Researcher: The target is an ABM domain-containing protein from Verrucomicrobiota: MSQPAVSIHPYFKVHPGKLEAARALLPKFVEKTTSEPGCVFYEFTIHGDVVFCREAYTNAEGALAHLQNVGDILAEMLKLSDLIRLELHGPEQELEKLQGPLADLKPEWFVYETGLRK

The starting antibody Fv, numbered sequentially along its heavy (H:) and light (L:) chains, is: VH: QVQLQQPGADLVRPGVSVKLSCKASGYTFTDYSMNWVKQRPGQGLEWIGMIIVFIDKERLSQKFKDKATLTVDKSSSTAYMQLSSPTSEDSAVYYCARNAGNGSSFGYWGQGTLVTVSA VL: DIVLTQSPASLTVSLGQRATISCRASKSVRDDFRDRLEWYQQKPGQPPKLLIYRASKLASGIPARFSGSGSRTDFTLTINPVEADDVATYYCQQRLEYPTTFGGGTKLEIK

Co-folded model of the target and the binder:
Amino acid sequence: MSQPAVSIHPYFKVHPGKLEAARALLPKFVEKTTSEPGCVFYEFTIHGDVVFCREAYTNAEGALAHLQNVGDILAEMLKLSDLIRLELHGPEQELEKLQGPLADLKPEWFVYETGLRK
Amino acid sequence: QVQLQQPGADLVRPGVSVKLSCKASGYTFTDYSMNWVKQRPGQGLEWIGMIIVFIDKERLSQKFKDKATLTVDKSSSTAYMQLSSPTSEDSAVYYCARNAGNGSSFGYWGQGTLVTVSA
Amino acid sequence: DIVLTQSPASLTVSLGQRATISCRASKSVRDDFRDRLEWYQQKPGQPPKLLIYRASKLASGIPARFSGSGSRTDFTLTINPVEADDVATYYCQQRLEYPTTFGGGTKLEIK
Repeated sequence: MSQPAVSIHPYFKVHPGKLEAARALLPKFVEKTTSEPGCVFYEFTIHGDVVFCREAYTNAEGALAHLQNVGDILAEMLKLSDLIRLELHGPEQELEKLQGPLADLKPEWFVYETGLRK
Repeated sequence: QVQLQQPGADLVRPGVSVKLSCKASGYTFTDYSMNWVKQRPGQGLEWIGMIIVFIDKERLSQKFKDKATLTVDKSSSTAYMQLSSPTSEDSAVYYCARNAGNGSSFGYWGQGTLVTVSA
Repeated sequence: DIVLTQSPASLTVSLGQRATISCRASKSVRDDFRDRLEWYQQKPGQPPKLLIYRASKLASGIPARFSGSGSRTDFTLTINPVEADDVATYYCQQRLEYPTTFGGGTKLEIK
């Protein structure tokens, strides 16, 4: 991979009493994502009633393919939670491709500045 | 080439729900939200709502909350808007519209379906 | 809801002259550093066509004689010079908040 990844950082605030149901969806997300050649890493973490995902894709197309691939599971997650914050990080030209598709999710855009990858 | 295909007209009896279609082609259907816009004859444009296709999640303006329902069929790349209990106030052209690739503006529009609710 | 007030409701200009259309928002439509205001052209029997996005950016394929200006609450669409093909109704739209709303429209005529 010759350029910085496109990463997605969703914050799901789980509805009262729904955390166990939301946790049960997480392995399904991971299983579905296993087949995606554009996925670089895909990891859920939890803080209290907030479920967060550390996820990265080789480019904007990989990010969109992921959202299509897990869309049904994501729809179920959104019945159990609110998406209270969404961050998109990556090279400007890749994020520009996502401006239209992701506009209605109201993400915060973080344009790549500098970094290191091994 | 992006195209949003809508039937040209639909004649509807009062009180009989109608389901309007918008068939998308030329792009990955799940990548973009689909918006619906109403225009009564000789009048301006009014946003009904949108649906985020990949998660099948609608957002309606409050005015249309009990009037419209937005759905999609991902397998046929078709968006639908159902009008419940139509009245003469629902006679209008109904457009579907997709966000432009570089932002949230409505860059692509269907040709519109003229709905006429007969008395 | 954000109300957009367009003025004038209609205007008539001669070919080759400048047309100026105003859109005033009931509250700022700016997030951070971007004005979420769009301009559309609509000819009879046709769907709207995107002209300007983010207040001042030309949409793909739109001639440079169309321009947008303004910020926050006061916006202007300028057509200079006006050509016969510009006979249409023009709408502004805000995309800052849901529900997204449109102005009432401005009809442009040539004479």

Modeller: Every structure and outcome here is a computed prediction, not a laboratory measurement.

Researcher: What happens with M to E at position H:50 and A to Y at H:100?

Modeller: Predicted affinity decreases sharply, and no reliable pose emerges. H:M50 in CDR-H2 rests against target D104, so glutamate would plausibly bring like charges together. H:A100 only grazes target G100, and tyrosine may not fit there.

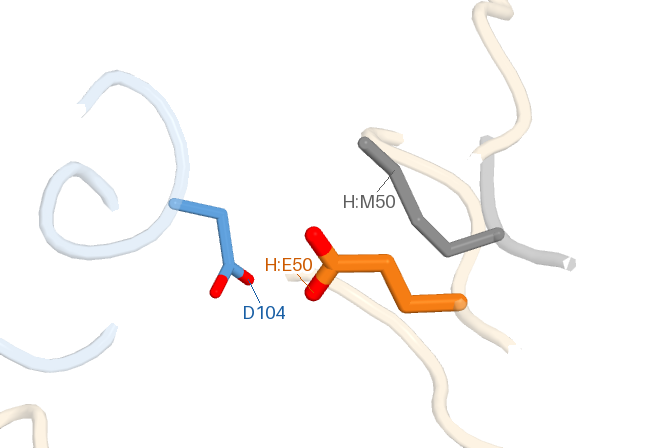
M to E at H:50 beside target D104, with the old side chain gray, the new one orange and the target blue. Throughout, dashed lines are the polar contacts of just the one model drawn; the description keeps to bonds found in a majority of the models.

Researcher: How about G to K at H:103 with R to W at L:95?

Modeller: That mutant underperforms badly in silico and has no dependable pose. L:R95 in CDR-L3 forms a salt bridge with target D104, which tryptophan cannot replace. Lysine also adds bulk where H:G103 skims target Q99 and G100.

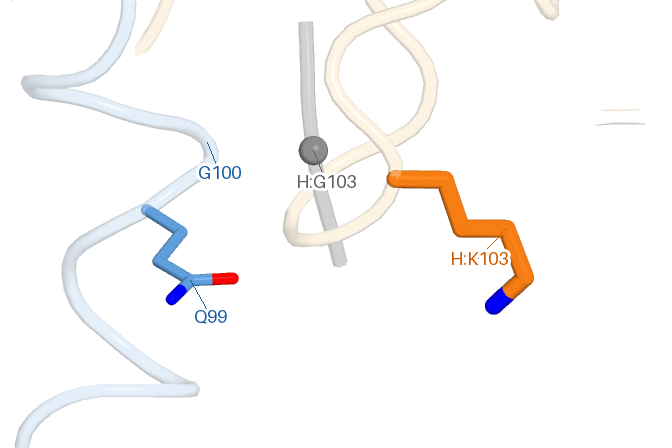
G to K at H:103, with target Q99 and G100.

Researcher: Take T to H at H:30, I to K at H:52, G to R at H:101 and G to Q at H:103.

Modeller: It is a far poorer predicted binder, with an uncertain placement. Originally H:I52 lies against target D104, H:G101 hydrogen-bonds backbone to backbone with target G100, and the other two sit at the fringe. Long side chains replacing both glycines could crowd CDR-H3, but the cause isn't isolated.

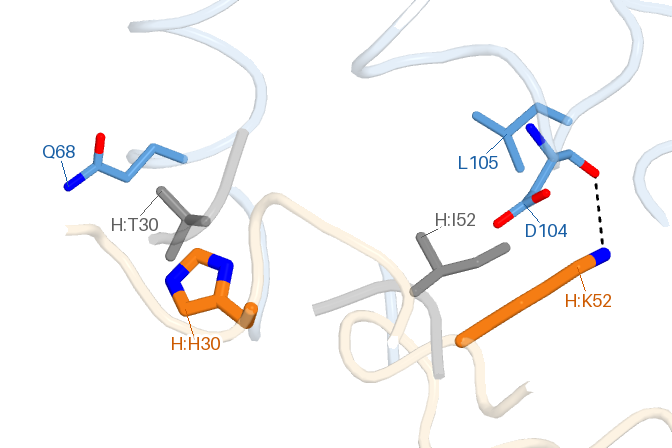
I to K at H:52 and T to H at H:30, with target Q68, D104 and L105.

Researcher: And I to K at H:52 alongside D to Y at H:31?

Modeller: The pair is expected to reduce affinity greatly, leaving no trustworthy pose. Lysine near target D104 sounds attractive, but it gives up isoleucine's compact nonpolar surface. Tyrosine, meanwhile, may be too large where H:D31 meets target L64.

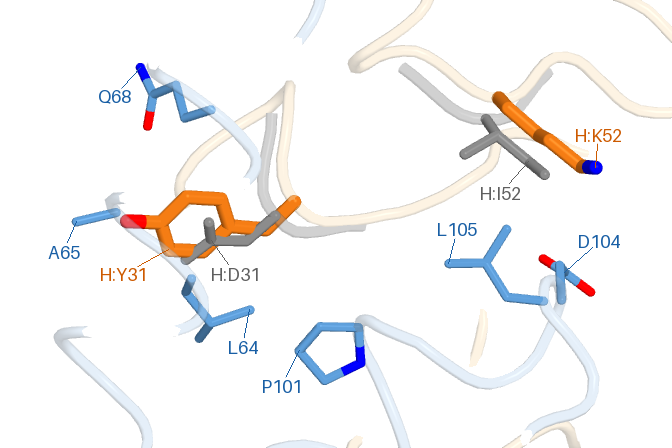
D to Y at H:31 and I to K at H:52, with target L64, A65, Q68, P101, D104 and L105.

Researcher: What about Y to Q at H:32 and R to L at L:95?

Modeller: This is expected to be a much weaker binder. H:Y32 covers target G100 and P101, whereas glutamine reaches only G100. Leucine at L:95 loses the salt bridge to D104, and H:G101 loses its backbone bond. CDR-H2 gains packing on target P101, L102 and L105, apparently too little to compensate.

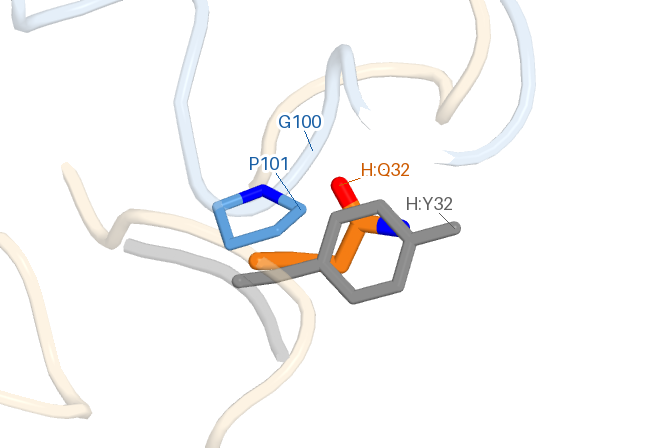
Y to Q at H:32, with target G100 and P101.

Researcher: Suppose we change I to S at H:52 and F to M at H:54.

Modeller: Predicted affinity falls steeply, and the pose becomes unreliable. H:F54 sits against target L67, L74 and L105, a hydrophobic patch formed by helices. Flexible methionine may fill it less well than a rigid ring, while serine removes most of the side chain lying on D104.

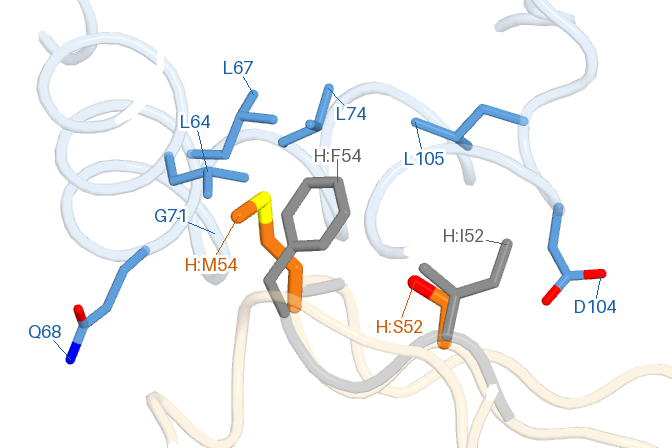
F to M at H:54 and I to S at H:52, overlaid on the earlier pose, with target L67, L74, D104 and L105.

Researcher: Next is Y to K at H:32, G to N at H:101, S to A at H:104 and L to I at L:96.

Modeller: It underperforms heavily in silico, without a convincing pose. H:S104 and L:L96 only brush target A103 and K106, respectively. I would sooner suspect the mutations facing target G100, especially a charge replacing the ring over P101, though that is inference.

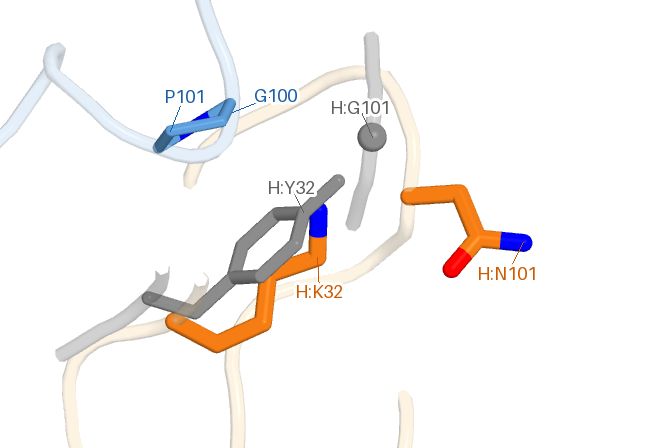
Y to K at H:32 and G to N at H:101, with target G100 and P101.

Researcher: What do T to N at H:30 and Y to L at H:32 do?

Modeller: They give a poorer predicted binder. Asparagine grazes target Q68 as threonine does, leucine still covers G100 and P101, and H:I52 even gains L105. The contacts don't explain the drop, although a flat ring may suit proline better than a branched chain.

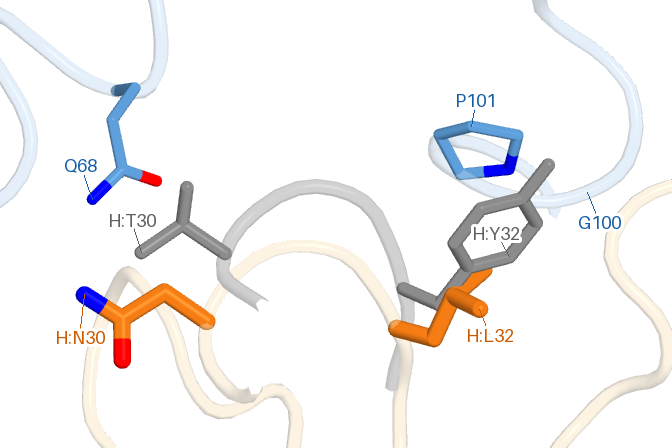
Y to L at H:32 and T to N at H:30, with target Q68, G100 and P101.

Researcher: And G to T at H:101 with D to Y at L:31?

Modeller: This mutant outperforms the start in silico and becomes the incumbent. H:T101 keeps the backbone hydrogen bond to target G100, and neither residue at L:31 makes a lasting contact. No new contact accounts for the gain. Threonine might steady CDR-H3, or losing an aspartate might help near an acidic surface.

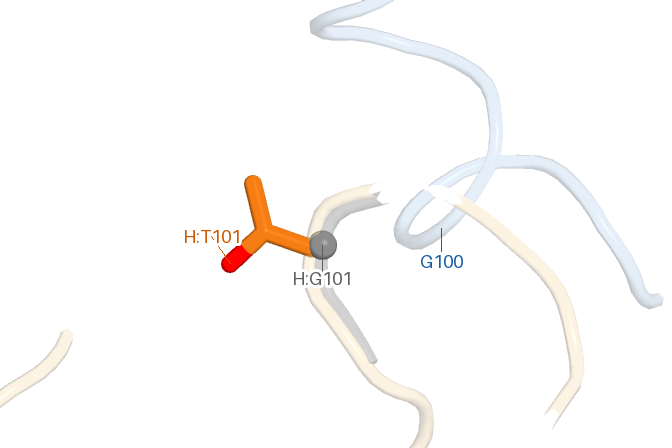
G to T at H:101, with target G100.

Researcher: On that background, what about F to Y at H:54 and I to S at H:55?

Modeller: Expect a much weaker binder, with no settled pose. In the incumbent, H:I55 lies on target L74, A75 and L78, next to the leucines under H:F54. Both mutations put hydroxyls against this greasy surface, where they probably shed water without finding a partner.

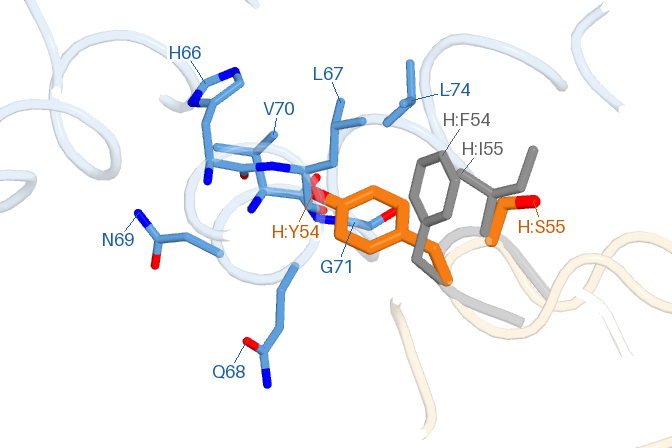
F to Y at H:54 and I to S at H:55, overlaid on the earlier pose, with target L67, G71 and L74.

Researcher: How does D to N at H:31 fare with D to Q at L:32?

Modeller: Predicted affinity increases, and both carry forward. H:N31 stays on target L64 and adds a hydrogen bond to Q68. L:32 goes from no stable contact to hydrogen bonding with the backbone of target P107 and W109, while H:I55 trades L78 for G71. Amides can donate hydrogen bonds where charged aspartate cannot, which may help at either site.

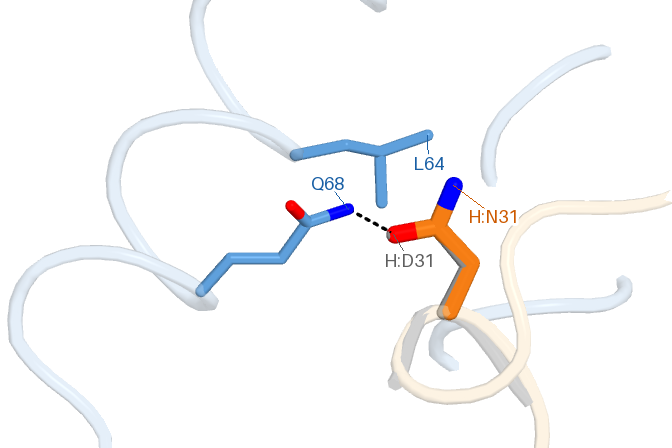
D to N at H:31, with target L64 and Q68.

Researcher: Now take F to E at H:54, G to Q at H:103, Q to F at L:32 and R to Y at L:34.

Modeller: It is a far poorer predicted binder than the incumbent and cannot be placed reliably. Glutamate would put a charge among the target's leucines, phenylalanine cannot reproduce glutamine's hydrogen bonds, and tyrosine forfeits the salt bridge from L:R34 to target E96. Crowding at H:103 could also contribute.

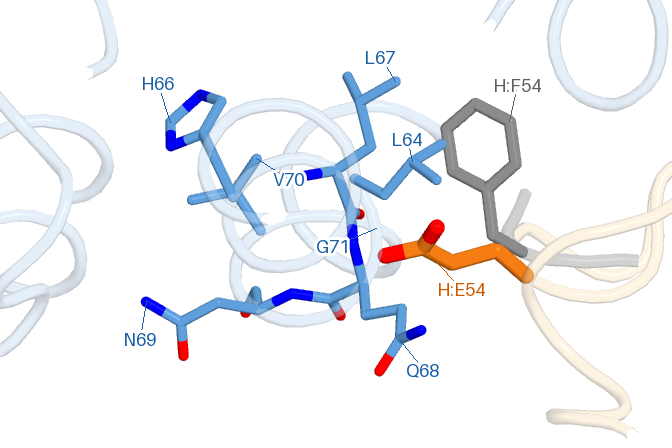
F to E at H:54, overlaid on the earlier pose, with target L64, L67, Q68 and G71.

Researcher: What about I to T at H:52 and N to S at H:102?

Modeller: These are expected to reduce affinity substantially. Threonine hardly reaches target D104, and serine loses asparagine's light touch on G100. H:F54 also lets go of L105, framework residue H:K74 loses its salt bridge to D72, and L:Q32 loses P107. Such scattered losses suggest the whole Fv sits differently.

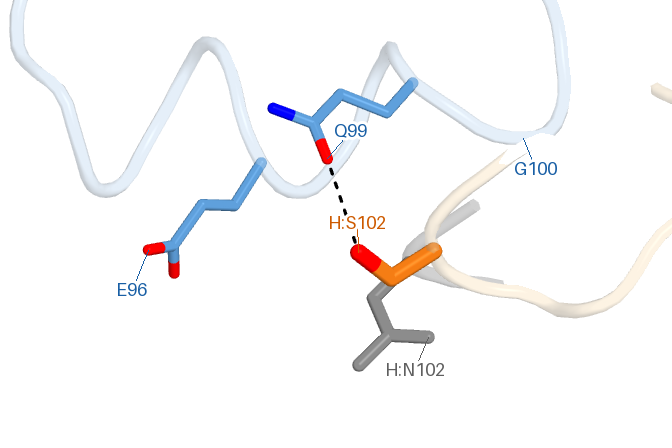
N to S at H:102, with target E96, Q99 and G100.

Researcher: And I to V at H:52 with R to K at L:54?

Modeller: Predicted affinity decreases. Valine, one carbon shorter, only skims target D104. L:R54 in CDR-L2 has a salt bridge to target E96, but lysine merely brushes Q99, and L:Q32 again loses P107. Reach seems to matter even when the chemistry is conserved.

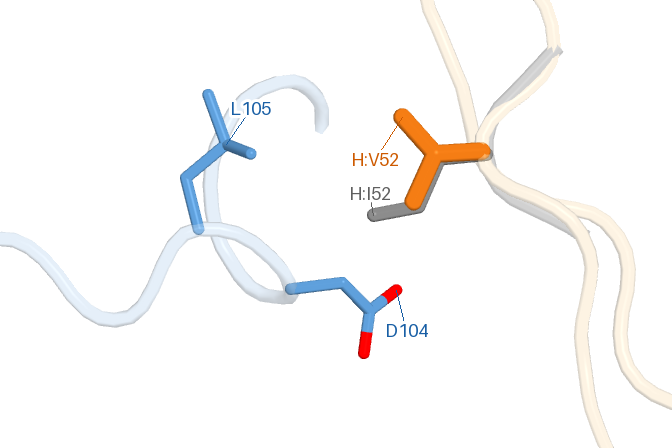
I to V at H:52, with target D104 and L105.

Researcher: Consider Y to F at H:32, G to S at H:103, Y to F at L:31 and L to A at L:96.

Modeller: This combination is expected to enhance affinity and becomes the incumbent. H:F32 still covers target G100 and P101, so the hydroxyl looks dispensable. L:F31 settles against K106 in a target loop, which tyrosine only grazed. L:A96 retains the backbone bond to K106, and H:S103 stays lightly against Q99 and G100. The added packing may help, but no mutation can take sole credit.

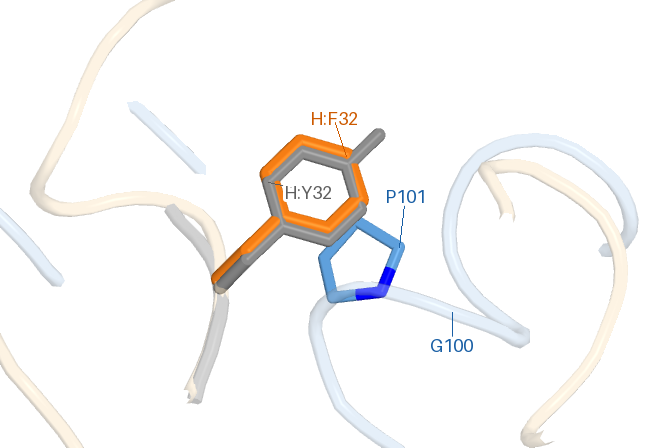
Y to F at H:32, with target G100 and P101.

Researcher: What of S to D at H:104 and A to S at L:96?

Modeller: Predicted affinity is essentially unchanged, so the incumbent stays. Aspartate brushes target A103 as serine does, but no longer Q99. L:S96 loses the backbone bond to K106 at little apparent net cost, suggesting some tolerance at these edges.

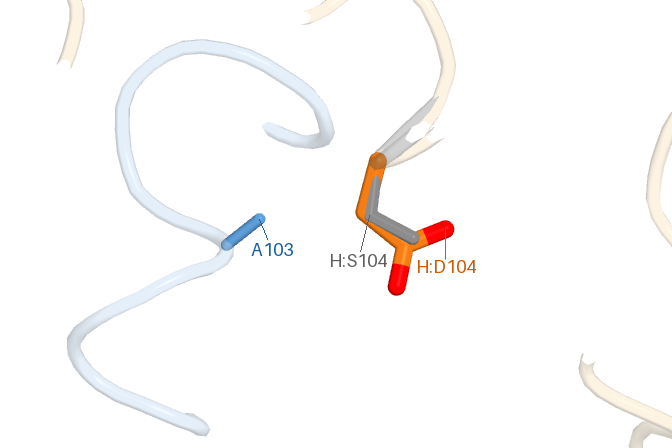
S to D at H:104, with target A103.

Researcher: And N to V at H:31 with F to E at H:32?

Modeller: It underperforms by a wide margin in silico. Valine still meets target L64, but glutamate keeps only P101 of the ring's footprint, and H:I55 loses G71. An acid is probably ill suited to the nonpolar surface at G100 and P101.

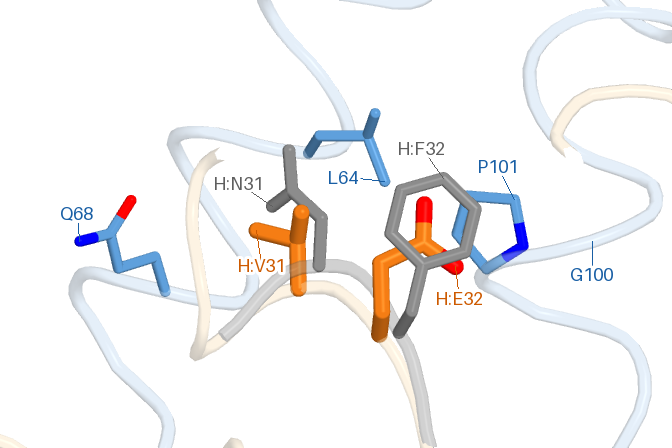
N to V at H:31 and F to E at H:32, with target L64, Q68, G100 and P101.

Researcher: Which design is best overall?

Modeller: The incumbent, a far better predicted binder than the start, with a confidently modelled interface. It carries H:N31, H:F32, H:T101, H:S103, L:F31, L:Q32 and L:A96: VH: QVQLQQPGADLVRPGVSVKLSCKASGYTFTNFSMNWVKQRPGQGLEWIGMIIVFIDKERLSQKFKDKATLTVDKSSSTAYMQLSSPTSEDSAVYYCARNATNSSSFGYWGQGTLVTVSA VL: DIVLTQSPASLTVSLGQRATISCRASKSVRFQFRDRLEWYQQKPGQPPKLLIYRASKLASGIPARFSGSGSRTDFTLTINPVEADDVATYYCQQRAEYPTTFGGGTKLEIK

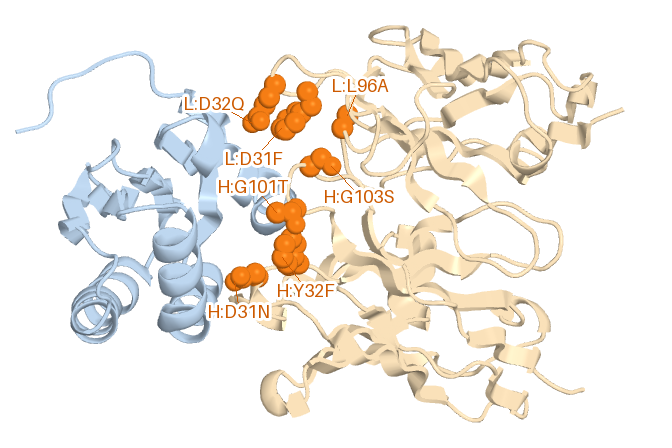
The final complex, with the target pale blue, the binder pale orange and side chains that differ from the start as orange spheres.

Researcher: So what does this target want from a binder?

Modeller: The predictions favor surrounding target D104 with a salt bridge from L:R95, hydrogen bonds from H:S33 and L:Y98, and packing from H:M50 and a full-sized isoleucine at H:52. They favor hydrophobic H:F54 and H:I55 on the patch around L74, with H:K74 paired to D72. Target G100 and P101 suit an aromatic ring at H:32, alongside H:T101's backbone bond. At the edges, the favored design has amides at H:31 and L:32, phenylalanine at L:31 against K106, and arginines at L:34 and L:54, which can pair with E96.

Since the mutations all come in groups, these preferences are inferred. The predictions argue against polar or charged replacements at H:32, H:54 and H:55, an acid at H:50, shortening H:52, long side chains at H:101 or H:103, and giving up L:R95.